The target is a nuclear transport factor 2 family protein from Streptomyces, possibly a single domain of it.

Target sequence: MTNVDELSDRYAPEAETPLIDTFVAALNAGDLDRLAGCFAEGAIVNDAGREIRGRKAIAAWAEREFLAHGGHITPTRMHPVSALGGDIVVEADLSGTLRHGPTTLVVTLTEGAIALLRLRA

Starting antibody Fv, with heavy and light chains each numbered sequentially: VH: EVQLVESGGGLVKPGGSLKLSCAASGFTISNSWMSWVRQTPEKRLEWVAMINQDGDKKYYPDSVKGRFTISRDNAKNTLYLQMSSLRSEDTAMYYCARIEGLGFFEYWGQGTLVTVSS VL: DIQMTQSPASQSASLGESVTITCLASQTIDINLAWYQQKPGKSPQLLIYAAFILEDGVPSRFSGSGSGTKFSFKISSLQAEDFVSYYCQQSYNLPFTFGGGTKLEIK

Folding the sequences together gives this model.
Amino acid sequence: MTNVDELSDRYAPEAETPLIDTFVAALNAGDLDRLAGCFAEGAIVNDAGREIRGRKAIAAWAEREFLAHGGHITPTRMHPVSALGGDIVVEADLSGTLRHGPTTLVVTLTEGAIALLRLRA
Amino acid sequence: EVQLVESGGGLVKPGGSLKLSCAASGFTISNSWMSWVRQTPEKRLEWVAMINQDGDKKYYPDSVKGRFTISRDNAKNTLYLQMSSLRSEDTAMYYCARIEGLGFFEYWGQGTLVTVSS
Amino acid sequence: DIQMTQSPASQSASLGESVTITCLASQTIDINLAWYQQKPGKSPQLLIYAAFILEDGVPSRFSGSGSGTKFSFKISSLQAEDFVSYYCQQSYNLPFTFGGGTKLEIK
Repeated sequence: MTNVDELSDRYAPEAETPLIDTFVAALNAGDLDRLAGCFAEGAIVNDAGREIRGRKAIAAWAEREFLAHGGHITPTRMHPVSALGGDIVVEADLSGTLRHGPTTLVVTLTEGAIALLRLRA
Repeated sequence: EVQLVESGGGLVKPGGSLKLSCAASGFTISNSWMSWVRQTPEKRLEWVAMINQDGDKKYYPDSVKGRFTISRDNAKNTLYLQMSSLRSEDTAMYYCARIEGLGFFEYWGQGTLVTVSS
Repeated sequence: DIQMTQSPASQSASLGESVTITCLASQTIDINLAWYQQKPGKSPQLLIYAAFILEDGVPSRFSGSGSGTKFSFKISSLQAEDFVSYYCQQSYNLPFTFGGGTKLEIK
């Protein structure tokens, strides 16, 4: 039987994984190796319905879709992991010549890595 | 196409037992948390149980703890709910559902009816 | 347990109108709230998650808002198929809990 108090501790803002901060920093710095390292092996990015599978493809996607266009992401709100753990909703502003404006990232974490990243406008 | 098909419902007397099954197709359940949710005759929705990918973490509300056991057979792509010590208030439509990580139920089966009556 | 108070329990409206349904949580649930539609004889169907994110394939006339304890679900330009039941559900803490439902009826 699961103790509700045990699960409530997962909603503390400081329990947000530093992985999201690392991902944002790596993307904004153009550090593709560090960016790829944020993702689990076999991770998926869902970019408005388009699936990009695996670390190599994800790094290429980030370069093509963000870095090549001066992309920068600024988180405006982060919503910590819920009862099951592993998901964070990041409201952010994108800037760049290809992608810009408000964006929502839905990040699914497993074992300290991003397993699924869903982008929503 | 994702499908969840429940079976095993029926009429049972108070104190009785029943085992529900949920066959999944169109996805591999081993990658997902799975859950049972019930809807009472008064149309109230109640979460009943959930189980993680490997089946080593199981969670229940107090109303069913000690009486219900959720389990999974990932090789058969099937979810189960063993119900015992059934009470009249357990009468409901039982739905199998896939949970997404924020704890919402993205896919639901069509349900199987459990009636607990003298 | 987190109690979800959903109002109204029922609502009448005409085609083309807008309606708003409210869920109040007994404590903060951040944005961990989903909205479901249930047609008669069918299982619930997810419409909105994380308070404001539309599930893929859901018409844009559906929207959600709120954070913390008060949440709103709005249907703009009501269509005939929208006159069914709606439920909110919190996923902040176990046990997961649902609102009592709102039945939307054509006037």

Every structure and effect described here comes from comparing computed models of the complex, and none from measurement.

## Variant 1: light 53

What does I to Q at light position 53 do to the starting design, our first parent? It is predicted to diminish binding greatly. In the parent, this CDR-L2 isoleucine grazes target V89, T104, V106 and R120, whereas the variant cannot be placed reliably on the target. A polar amide probably suits the nonpolar faces of these strand residues poorly.

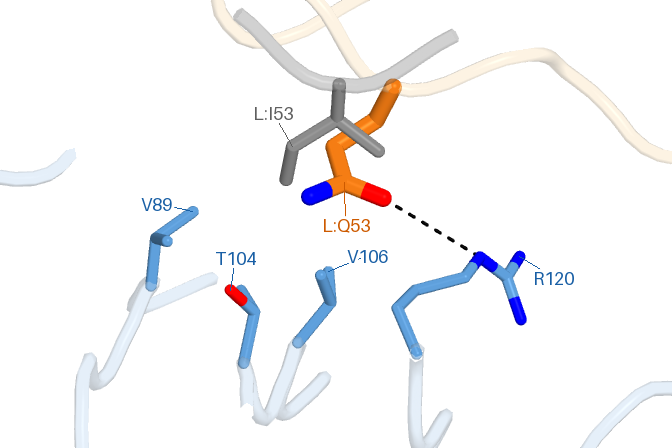
Light I to Q at position 53 is shown with target V89, T104, V106 and R120, with the old side chain gray, the new one orange and target residues blue. Here and below, any dashes link polar atoms that lie close in one sampled model; a bond that most other predictions lack is treated as absent in the text.

## Variant 2: light 49

How does Y to K at light position 49 fare? The variant is predicted to bind more weakly. The parent's framework tyrosine hydrogen-bonds to target R120, and with lysine the binding mode becomes uncertain. The edit removes that bond and brings a positive charge toward target R118 and R120, so either change could be responsible.

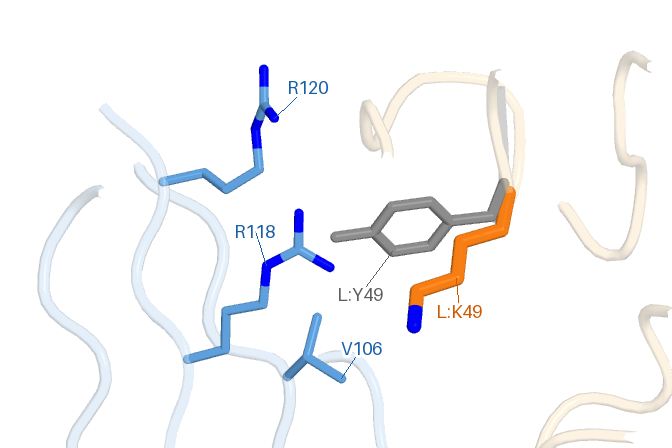
Light Y to K at position 49 is shown with target V106, R118 and R120.

## Variant 3: light 49

What about Y to G at light position 49? Predicted binding is essentially unchanged, and the parent is kept. Glycine gives up the hydrogen bond to target R120 and makes no consistent contact. Light I53 now rests against R120, perhaps compensating, while heavy E100 comes near the like-charged target D87. Since the tyrosine appears dispensable, lysine's penalty more likely came from its charge.

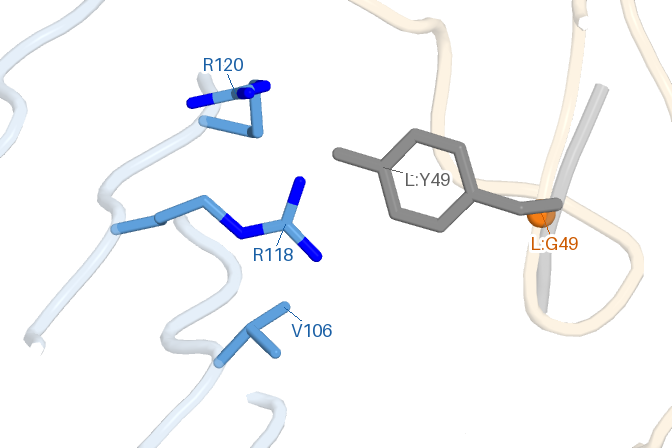
Light Y to G at position 49 is shown with target V106, R118 and R120.

## Variant 4: light 30

What follows from D to F at light position 30? The edit is computed to be unfavorable. This CDR-L1 aspartate hydrogen-bonds to target H79, but the variant finds no dependable binding arrangement. Phenylalanine's side chain cannot make such a bond, and its large nonpolar ring may be a poor match for this spot.

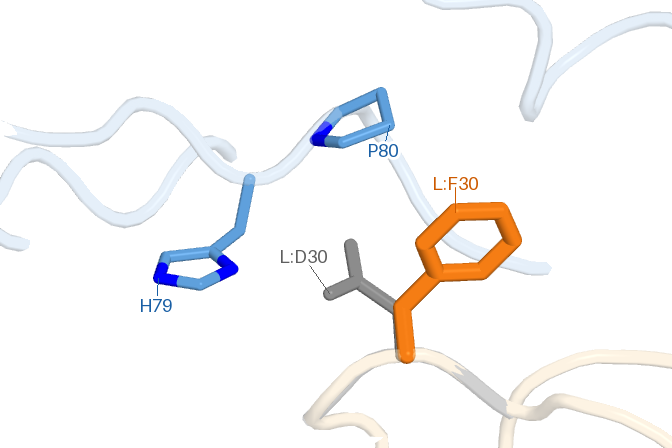
Light D to F at position 30, overlaid on the parent's pose, is shown with target H79 and P80.

## Variant 5: light 53

How does the complex respond to I to Y at light position 53? The edit is predicted to destabilize it severely. Isoleucine's glancing contacts with target V89, T104, V106 and R120 give way to an unresolved pose. Tyrosine may be too bulky, and together with the glutamine result this suggests a place for a compact, nonpolar side chain.

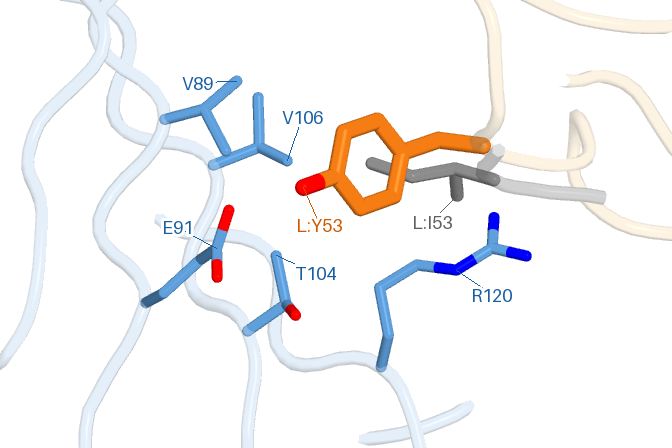
Light I to Y at position 53 is shown with target V89, E91, T104, V106 and R120.

## Variant 6: light 31

What is the effect of I to T at light position 31? It is predicted to impair binding sharply. The CDR-L1 isoleucine lies against target H79 and V89, and without it the modelled docking is unreliable. Threonine keeps the branched shape but is smaller and more polar, so hydrophobic coverage of these strand residues probably matters.

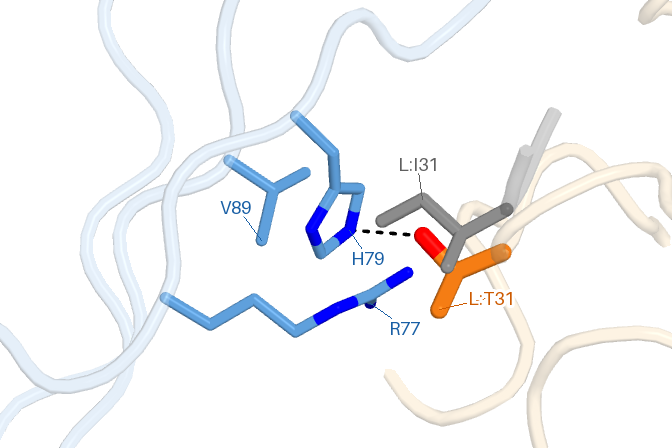
Light I to T at position 31 is shown with target R77, H79 and V89.

## Variant 7: heavy 59 and light 30

What happens with Y to N at heavy position 59 plus D to H at light position 30? The pair is computed to be roughly neutral, so the parent stands. In CDR-H2, heavy Y59 had no lasting target contact, and asparagine only brushes target E6. Light H30 trades the hydrogen bond to target H79 for packing against P80. That bond thus seems replaceable, although the two edits could mask each other's effects.

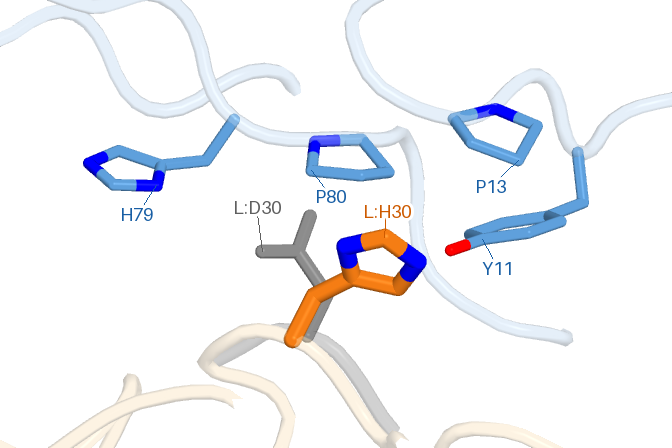
Light D to H at position 30 is shown with target Y11, P13, H79 and P80.

## Variant 8: heavy 101

What does G to T at heavy position 101 do? It is predicted to boost binding greatly, and this variant becomes the parent. The CDR-H3 glycine only skimmed target S82, L84, G85 and D87. Threonine forms backbone-to-backbone hydrogen bonds with target L84 and G85, sits against G85 and hydrogen-bonds to D87. Light I53 also settles onto target V89 and R120.

Threonine offers a hydroxyl suited to an aspartate and is less flexible than glycine. It plausibly holds CDR-H3 in a shape that pairs with the target loop.

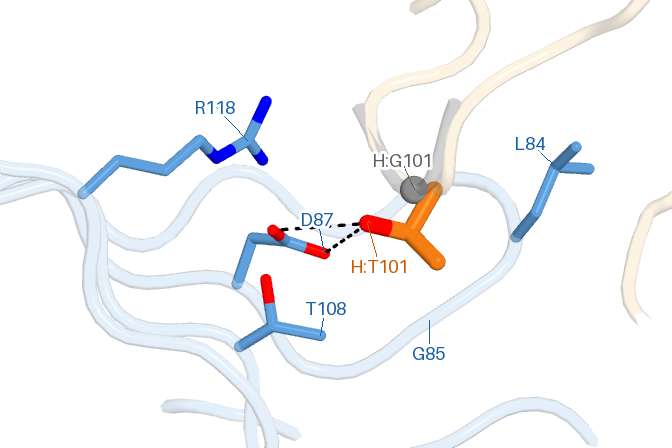
Heavy G to T at position 101 is shown with target L84, G85, D87, T108 and R118.

## Variant 9: heavy 59

Does Y to F at heavy position 59 matter? It makes little difference to predicted binding and is not carried forward. In the current parent, the tyrosine leans on L7 in a target helix, and phenylalanine does the same. The hydroxyl appears to contribute little.

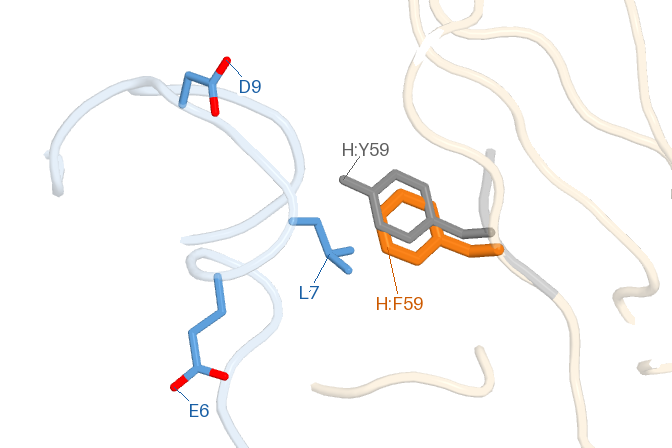
Heavy Y to F at position 59 is shown with target E6, L7 and D9.

## Variant 10: heavy 59 and 100

How do Y to K at heavy position 59 and E to D at heavy position 100 act together? They are predicted to improve binding, and both enter the parent. Heavy K59 replaces the ring's packing against target L7 with faint contacts to D5 and L7. In CDR-H3, heavy D100 loses glutamate's salt bridge to target R118 and just reaches L84.

These reduced contacts do not explain the gain. Lysine might suit the acidic stretch around target D5, E6 and D9, but neither edit can be credited separately.

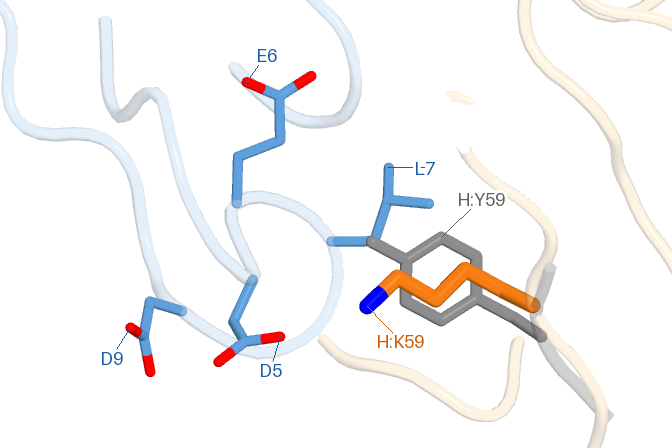
Heavy Y to K at position 59 is shown with target D5, E6, L7 and D9.

## Variant 11: heavy 59 and light 32

What comes of K to G at heavy position 59 with N to K at light position 32? This variant is predicted to bind far more weakly. Heavy G59 retains only a faint contact with target D5, losing L7. In CDR-L1, light N32 lay against target V81, whereas lysine hydrogen-bonds to the P80 backbone and presses on S82.

The pose shifts, and heavy T101 gains a backbone hydrogen bond to target S82 but loses its backbone pairing with L84 and G85 and its packing against G85. The longer light side chain may push the loops out of register, though the heavy edit could share responsibility.

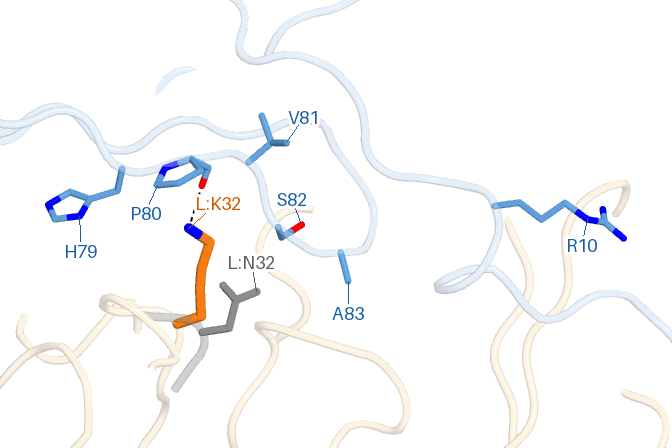
Light N to K at position 32 is shown with target R10, H79, P80, V81, S82 and A83.

## Variant 12: heavy 101

What does T to G at heavy position 101 do in this parent? A large loss of binding is predicted. Glycine makes backbone hydrogen bonds with target A83 and L84, and light F96 gains contact with A83, but the G85 contacts and the D87 hydrogen bond disappear. This mirrors variant 8 and suggests that backbone pairing alone cannot replace what threonine supplies.

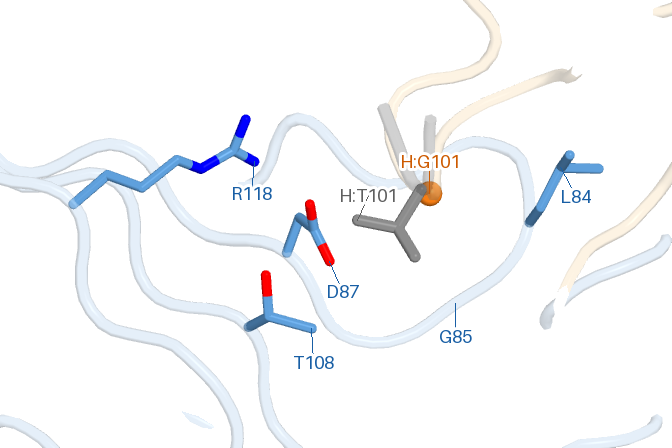
Heavy T to G at position 101 is shown with target L84, G85, D87, T108 and R118.

## Variant 13: light 92

How does Y to A at light position 92 fare? It is predicted to destabilize the complex. The CDR-L3 tyrosine lies against target R10, while alanine makes no persistent contact. Light F96 gains packing with target A83, but light L94 leaves L7, and heavy T101 loses its hold on G85. The ring may help seat the whole Fv.

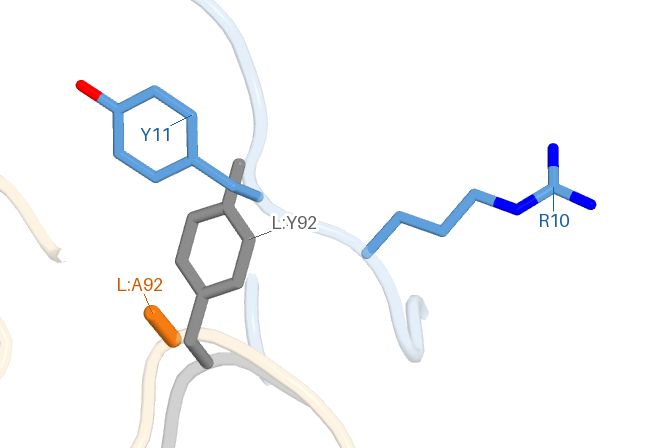
Light Y to A at position 92 is shown with target R10 and Y11.

## Variant 14: light 91

What is the result of S to F at light position 91? The edit is predicted to impair binding. Both side chains at this CDR-L3 position merely graze target A83, so the added bulk buys little. Heavy D100 gains a salt bridge to target R118 but nears the like-charged D87, and light F96 meets A83. Meanwhile, heavy T101 loses its backbone bonds to target L84 and G85 and its packing against G85. The ring probably disturbs how the neighboring CDR-H3 meets that loop.

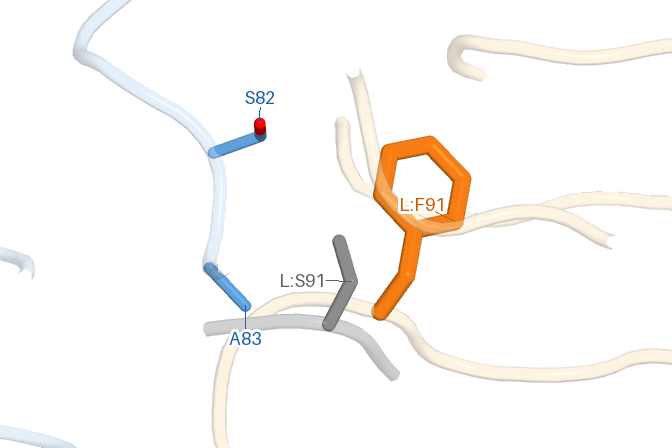
Light S to F at position 91 is shown with target S82 and A83.

## Variant 15: heavy 102

What does L to M at heavy position 102 do? The variant is predicted to bind more tightly and becomes the parent. Like leucine, this CDR-H3 methionine nestles against target V81 and D87, and heavy F104 now joins it at V81. The flexible, unbranched side chain may let the hydrophobic group fit together more closely.

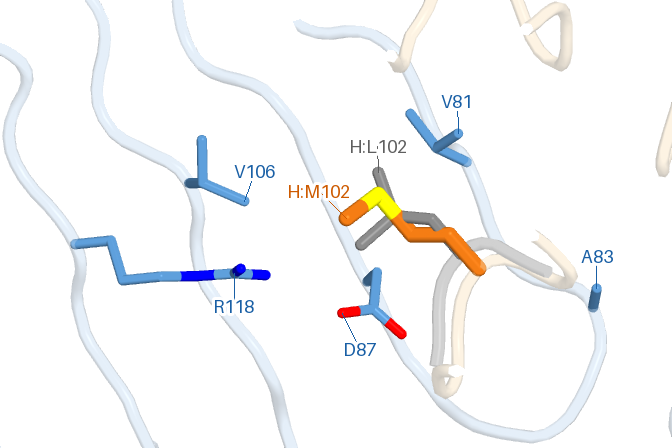
Heavy L to M at position 102 is shown with target V81, A83, D87, V106 and R118.

## What the predictions favor

Variant 15 is the best design overall, with a confidently modelled interface and much stronger predicted binding than the start. It carries Y to K at position 59, E to D at position 100, G to T at position 101 and L to M at position 102, all in the heavy chain.

Final sequence: VH: EVQLVESGGGLVKPGGSLKLSCAASGFTISNSWMSWVRQTPEKRLEWVAMINQDGDKKKYPDSVKGRFTISRDNAKNTLYLQMSSLRSEDTAMYYCARIDTMGFFEYWGQGTLVTVSS VL: DIQMTQSPASQSASLGESVTITCLASQTIDINLAWYQQKPGKSPQLLIYAAFILEDGVPSRFSGSGSGTKFSFKISSLQAEDFVSYYCQQSYNLPFTFGGGTKLEIK

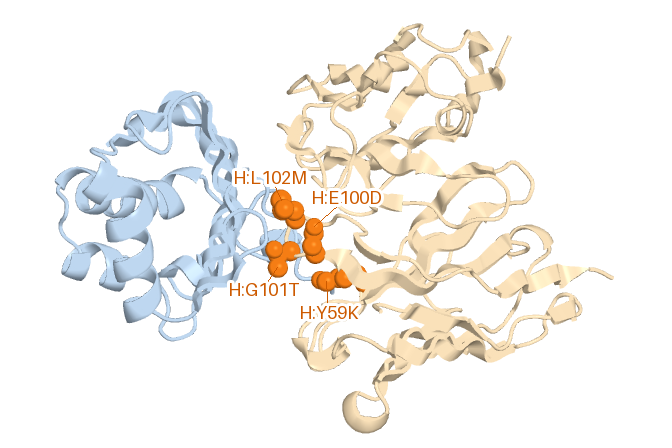
The whole final complex is shown with the target pale blue, the binder pale orange and side chains that differ from the start as orange spheres.

The predictions favor a binder that grips the target's V81 to D87 segment. Threonine at heavy 101 pairs with the backbone of target A83, L84 and G85 and hydrogen-bonds to D87. Nonpolar side chains surround it: heavy W33, M50 and I99 cover target L84, while the flexible heavy M102 and aromatic F104 cover V81.

On the target's strands, the models favor compact hydrophobic residues, with light I31 against H79 and V89, and light I53 against V89 and T104. Light F52 adds to this patch, light L94 meets target L7, and tyrosine is preferred over alanine at light 92. Heavy K59 and D100 are supported only as a pair.

The choices to avoid, by these predictions, are glycine at heavy 101, a polar residue at light 31 or 53, a large ring at light 53 or 91, phenylalanine at light 30 and lysine at light 49. Lysine at light 32 combined with glycine at heavy 59 is also disfavored. New contacts elsewhere do not appear to make up for loosening heavy T101 from the target loop.